Designing a minibinder for the ascorbate-specific PTS system EIIA component

The target, the ascorbate-specific PTS system EIIA component from Gammaproteobacteria: MTIKELLIEADAIQVGVVESDWQRVIKLAARPLEAKGFISTEYSQAVIDNTLNHGAYYVFDEGIAIPHARPECGVRRNCFSLVVLEKPIPFADSEKADIVIMFGARDSNAHIEEGIRSIVALLDNNDTMAKLRMARSREEVVALL

The starting binder, 66 residues long: MSEEERNRRLYAEAQALFREVLARPGNGSEKQMLLSVAVMVRERAKAGRDPSRLRARLERAIRAAQ

In silico complex, binder last:
């Protein structure tokens, strides 16, 4: 299944989000995945702890954050959740991001590699990034992807 | 050197860094962090985007993990 299909399956597309606390953003991104049983309730805290321990290494140019943790921290299915923030925020002491794609990779380092590759391939288009930032509904995002 | 040749070289160098990190013992969260950054460097090079900032970050993180 594509990243688009997985986002739709999880009902995990949230736009126009107003939140300045990166820990709350991670919890918010996790919520639809928890509701579907794709991740355990412990996974979002594991992502937060991973960020506190290692810094927000998953935040990079273009304002993209890709929060994730180890598969054994509660991933039950390969899954993605997209949150588009109204305003860019730092994750811990990072540069700011407004496009947040959390993922859960089920098994191994190869699945973490695949998750990141899929996200980069999806967002390797400045036009797509600009349109995501302007989207006001889930339906607009689905049309873009 | 053509742009395509340069991109192939940058990808190959990024892939070598990825393999170096993958070969490290264990599967802890530090290795996961290093692998994640290495994938981002590689994928940026594959896309024809300049990976140098991310690569420098990765190299610093590898040294700090000694």
């Amino acid at each position: 299944m594509t990243i688009k299909e997985l986002l739709i399956e999880a009902d995990a597309i949230q736009v126009g989000v107003v939140e300045s606390d990166w820990q709350r953003v991670i919890k918010l991104a996790a919520r639809p995945l928890e509701a579907k049983g794709f991740i355990s309730t412990e996974y979002s805290q594991a992502v937060i702890d991973n960020t506190l321990n290692h810094g927000a290494y998953y935040v990079f140019d273009e304002g993209i954050a890709i929060p994730h943790a180890r598969p054994e921290c509660g991933v039950r299915r390969n899954c993605f959740s997209l949150v588009v923030l109204e305003k860019p925020i730092p994750f811990a002491d990072s540069e700011k991001a407004d496009i947040v794609i959390m993922f859960g990779a089920r098994d191994s380092n190869a699945h973490i590699e695949e998750g990141i590759r899929s996200i980069v391939a999806l967002l390797d288009n400045n036009d797509t990034m600009a349109k995501l930032r302007m989207a006001r509904s889930r339906e607009e995002v689905v049309a873009l992807l | 050197m053509s742009e395509e040749e340069r991109n192939r070289r940058l990808y190959a160098e990024a892939q070598a860094l990825f393999r170096e990190v993958l070969a490290r013992p264990g599967n802890g969260s530090e290795k996961q962090m290093l692998l994640s950054v290495a994938v981002m460097v590689r994928e940026r090079a594959k896309a024809g985007r300049d990976p140098s900032r991310l690569r420098a970050r990765l190299e610093r993180a590898i040294r700090a993990a000694q």

The site includes a target helix bearing I112, E113, I116, R117, V120 and D124, and neighboring loops bearing Y57, Y58, F60, D61, E62, H68 and R70. The binder meets it mainly through its second helix. Every complex here is modeled, so the binding outcomes are predictions rather than measurements. Each step changes the working design, the best binder so far.

1. What does E43N/R53K do, when E43 lies against target R117 and V120, and R53 forms salt bridges with target D61 and E95? The variant is a poorer predicted binder and is set aside. The pose changes, N43 has no steady partner, and K53 only grazes D61. Both shorter side chains may fall short of their partners.

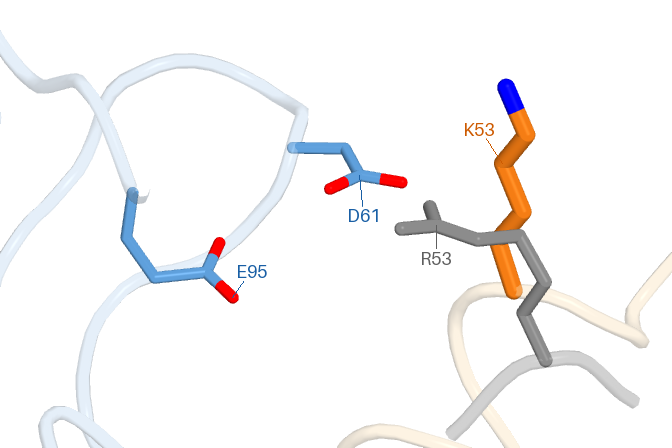
R53K near target D61 and E95, with the old side chain gray, the new one orange and target residues blue. Here and below, any dashes link polar atoms that lie close in one sampled model; only those that persist from model to model count as bonds in the text.

2. How does Q32H fare, on a second-helix residue touching target A69, R70 and I112? It is predicted to bind better and becomes the working design. H32 keeps the same neighbors, and its flat, rigid ring may fit them more snugly. Elsewhere, binder L54 meets target F60 and binder R49 gains a hydrogen bond to target D124, while contacts with target N109 fade.

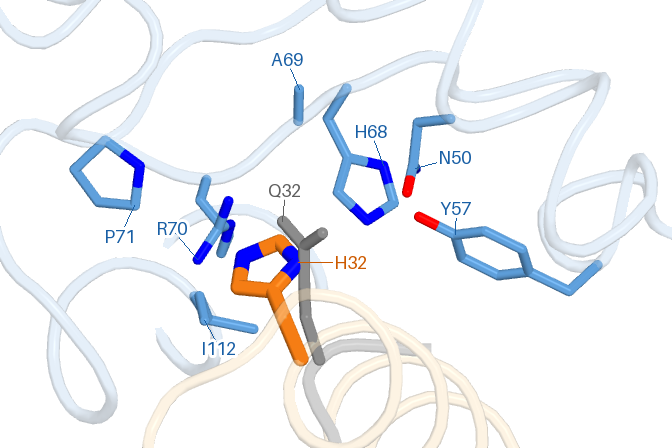
Q32H among target residues including A69, R70 and I112.

3. What follows from K46D/R53E, with K46 near the like-charged target R117 and R53 paired with target D61? The predicted effect is negative. D46 finds no lasting contact, and E53 sits near acidic D61 and E95. Trading a salt bridge for repulsion is a plausible cause.

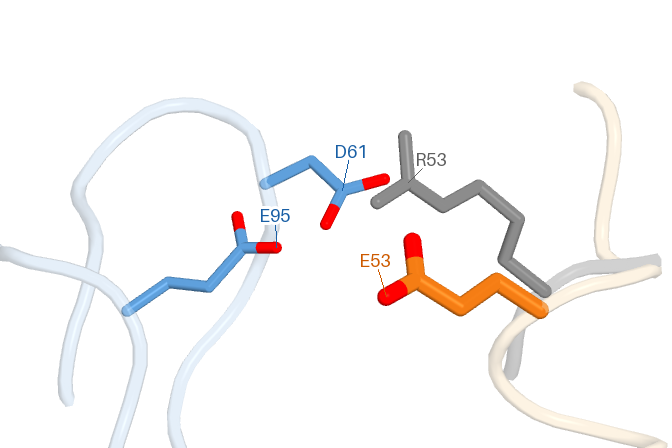
R53E beside target D61 and E95.

4. And M33S/R53E, where M33 rests on target H54 and Y57, and R53 again pairs with D61? This is a far poorer predicted binder. E53 faces D61's negative charge, while S33 still touches both rings but offers little nonpolar surface. Thinner packing may compound the repulsion.

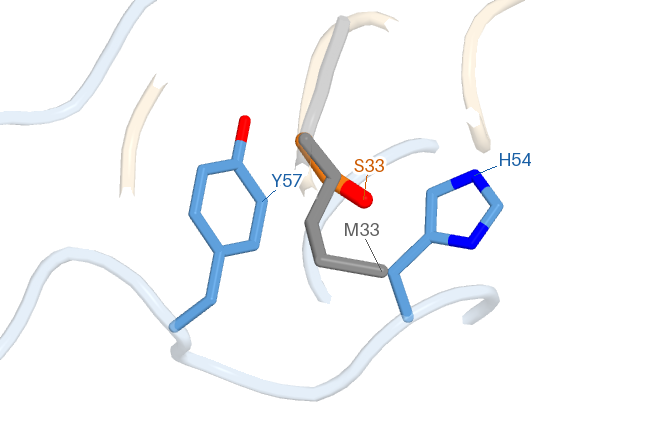
M33S beside target H54 and Y57.

5. What comes of L22K/M40E, given that first-helix L22 brushes target N109 and M40 packs against target Y58 and F60? The pair is expected to hurt badly, and the model finds no reliable placement for the binder. A carboxylate in a hydrophobic patch would be costly, though L22K may contribute.

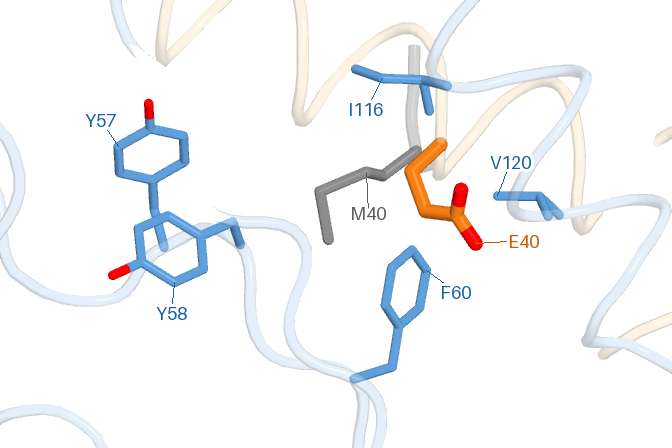
M40E laid onto the earlier design's pose, near target Y58, F60, I116 and V120.

6. What happens with E43K, where E43 touches target V120 and forms a salt bridge with target R117? The variant is predicted to bind far worse, with no dependable pose. Lysine probably turns attraction to R117 into repulsion, in a region where the binder already carries R42 and K46.

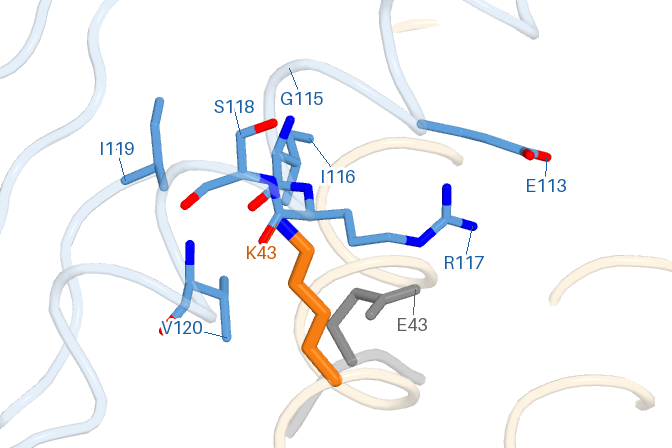
E43K laid onto the earlier design's pose, near target I116, R117 and V120.

7. Where does L22M/V39T lead, with L22 skimming target N109 and V39 lying on target E113 and I116? The predicted effect is positive, and both substitutions carry forward. M22 has no steady target contact, while T39 packs against I112 and I116. Threonine keeps valine's branched shape and may suit a partly exposed spot, but the contacts do not show which substitution matters.

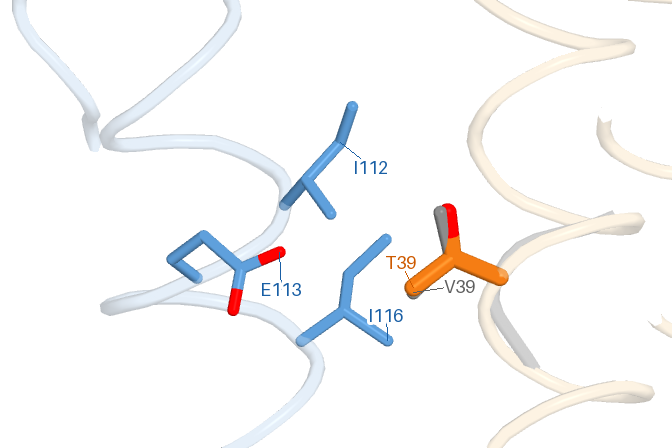
V39T beside target I112, E113 and I116.

8. How about N27Q/M40F, when loop residue N27 grazes target R70 and M40 sits against target Y58 and F60? It is predicted to bind worse. Q27 stays marginal. F40 keeps F60 and reaches target I66, I116 and V120, but leaves Y58, and binder S36 and R57 stop packing on target Y57. The rigid ring may disturb the fit along that loop.

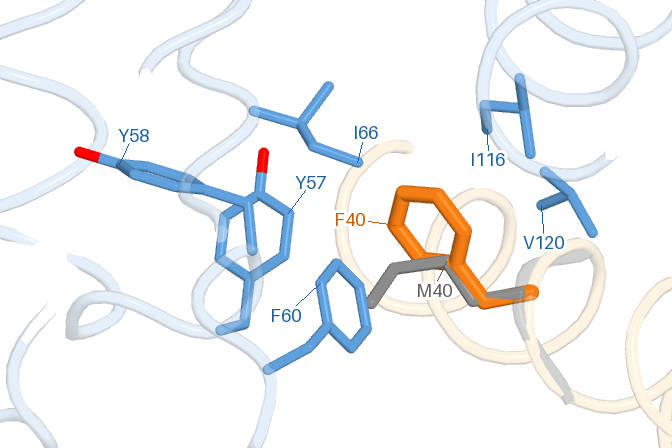
M40F among target Y57, Y58, F60, I66, I116 and V120.

9. What is the effect of M40D/R57K, where M40 meets target Y58 and F60, and third-helix R57 hydrogen-bonds to the backbone of target Y57 and V59? The predicted effect is strongly negative, and no trustworthy pose emerges. An acid again occupies a position with hydrophobic surroundings, and lysine probably cannot reproduce arginine's spread of hydrogen bonds. Either could be responsible.

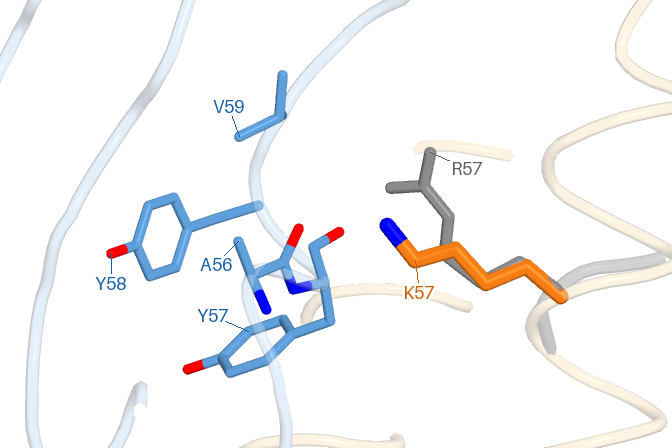
R57K laid onto the earlier design's pose, beside target A56, Y57, Y58 and V59.

10. What about R49S/R57Q, with loop residue R49 bonded to target D124 and N126, and R57 holding the backbone of target Y57 and V59? The result is a poorer predicted binder. S49 keeps a hydrogen bond to D124 without the salt bridge, and Q57 touches Y57 without the backbone bonds. Binder R42 also loses its salt bridge to target E113. Any of these losses could matter.

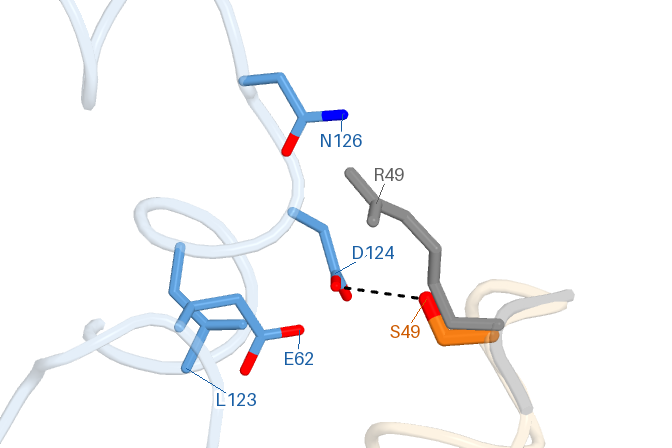
R49S near target E62, L123, D124 and N126.

11. How do M40F/R49S behave together, replacing the methionine on target Y58 and F60 and the arginine on target D124 and N126? They are expected to hurt. S49 has no steady contact, and F40 again leaves Y58 while reaching target I66, I116, V120 and now L123. As in step 8, binder S36 parts from target Y57, suggesting that the ring unsettles its neighbors.

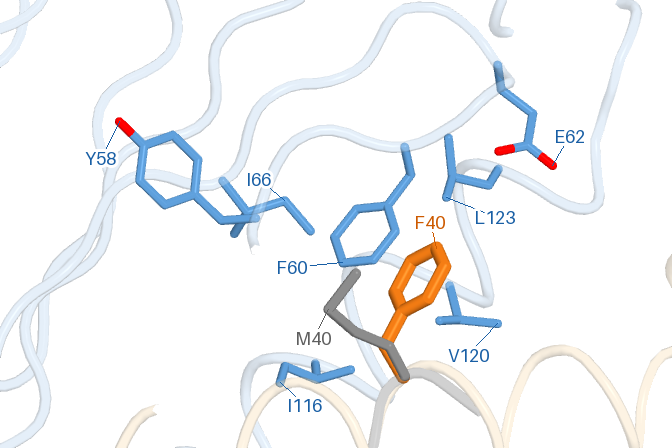
M40F among target Y58, F60, I66, I116, V120 and L123.

12. What does F18V/N27P bring, given that first-helix F18 leans on target I112 and N27 lightly touches target R70? The variant is predicted to bind much worse. Neither new residue holds a target contact. Valine is probably too short to cover I112, and proline may distort the loop leading into the second helix.

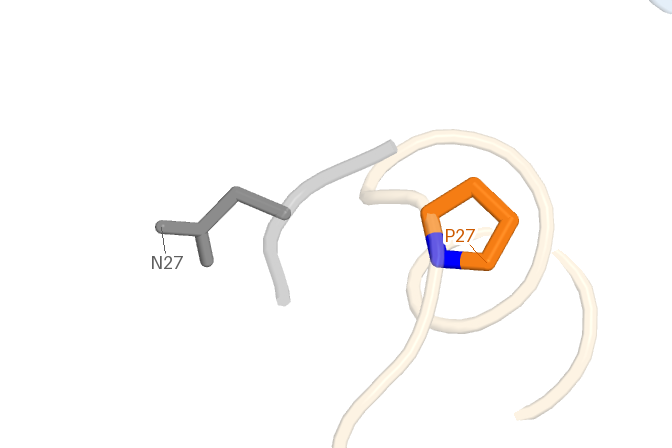
N27P, with the old binder laid onto the new pose and no target residue close enough to draw.

13. What results from H32R/E43L, when H32 packs against target R70 and H111, and E43 against target R117 and V120? This is a much poorer predicted binder, which the model cannot place with confidence. Arginine would bring positive charge beside R70, and leucine would remove the negative charge beside R117. Both are plausible penalties.

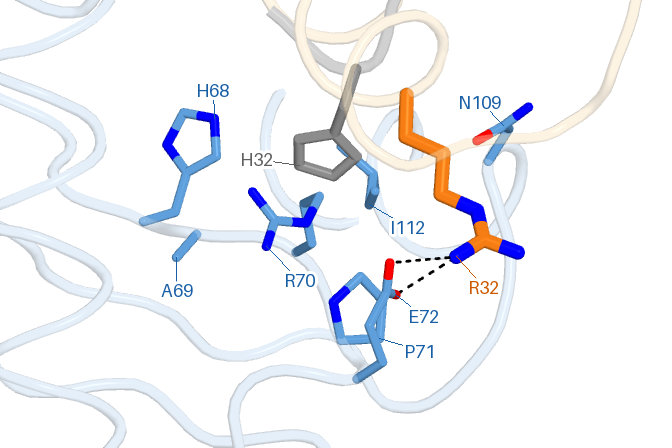
H32R near target H68, A69, R70 and I112.

14. How does V37L/R49V turn out, with V37 on target Y57 and R49 bonded to target D124 and N126? It is a better predicted binder and becomes the working design. L37 only skims Y57, V49 only skims D124, and binder R44 now packs on target V120. These contacts do not readily explain the gain, but R49's bonds appear dispensable here, so their loss may not explain steps 10 and 11.

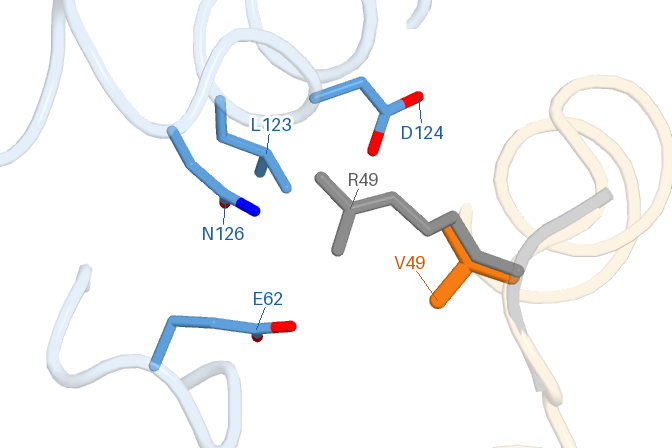
R49V near target E62, L123, D124 and N126.

15. What does L37R do at a position in light contact with target Y57? It is expected to hurt greatly. R37 packs against Y57, yet binder F18 loses target I112, binder S29 leaves target R70, and binder S36 loses its hydrogen bond to target H111. The long, charged side chain may nudge the helix out of place, outweighing a few new contacts.

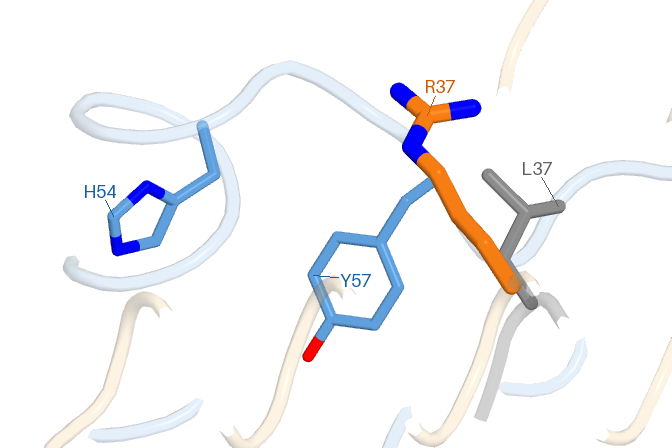
L37R beside target H54 and Y57.

16. And M40Y/A47E, where M40 rests on target Y58 and F60, and A47 just reaches target D124? The predicted effect is strongly negative. Y40 spreads across target F60, I66, I116, V120 and L123 and hydrogen-bonds to target E62, but leaves Y58. E47 presses against the like-charged D124, and binder R44 loses its salt bridge there. Crowding and repulsion may both contribute.

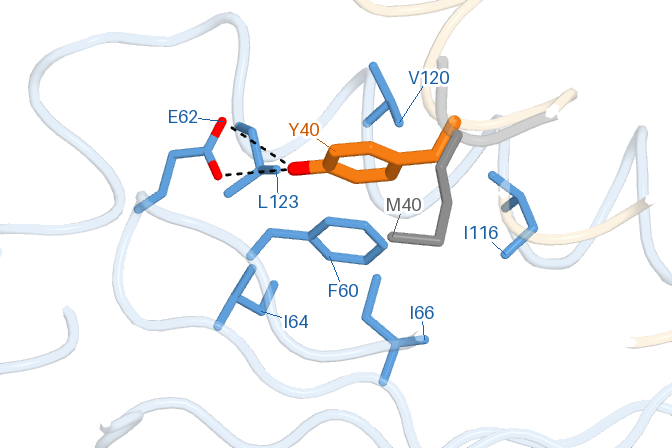
M40Y among target F60, E62, I66, I116, V120 and L123.

The best design overall comes from step 14 and carries L22M/Q32H/V37L/V39T/R49V. It has a confidently modeled interface and is predicted to bind far better than the start.

Its sequence: MSEEERNRRLYAEAQALFREVMARPGNGSEKHMLLSLATMVRERAKAGVDPSRLRARLERAIRAAQ

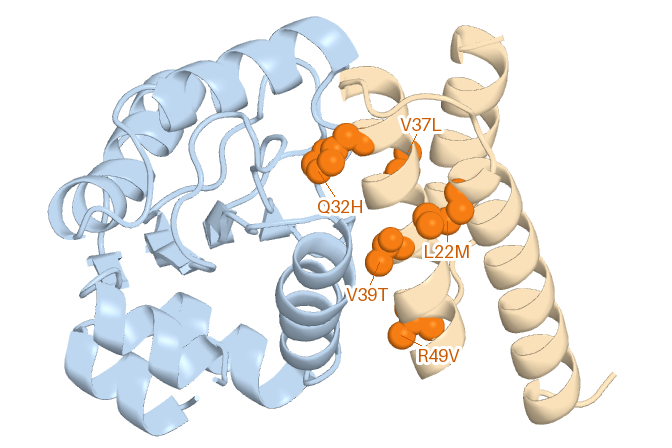
The whole final complex, with the target pale blue, the binder pale orange and side chains that differ from the start as orange spheres.

The predictions favor a binder with a nonpolar core and well-matched charges around it. Flexible M40 lies on target Y58 and F60, M33 on target H54 and Y57, and F18, L35 and T39 cover target I112. Around them, the binder offers histidine at 32 beside target R70 and H111, a small hydrogen-bonding serine at 36 for target H68 and H111, and an acid at 43 for target R117. Arginines serve the rest: R44 meets target E62 and D124, R53 meets target D61, and R57 holds the backbone of target Y57 and V59. Position 49 can do without its charge.

The clearest predicted penalties come from lysine at 43 and arginine at 37, each tested alone. Paired substitutions also argue, less directly, against acids or aromatic rings at 40, acids at 47 and 53, arginine at 32, smaller side chains at 18 and 33, and replacing R57. On this target, a side chain that touches more residues does not reliably improve predicted binding.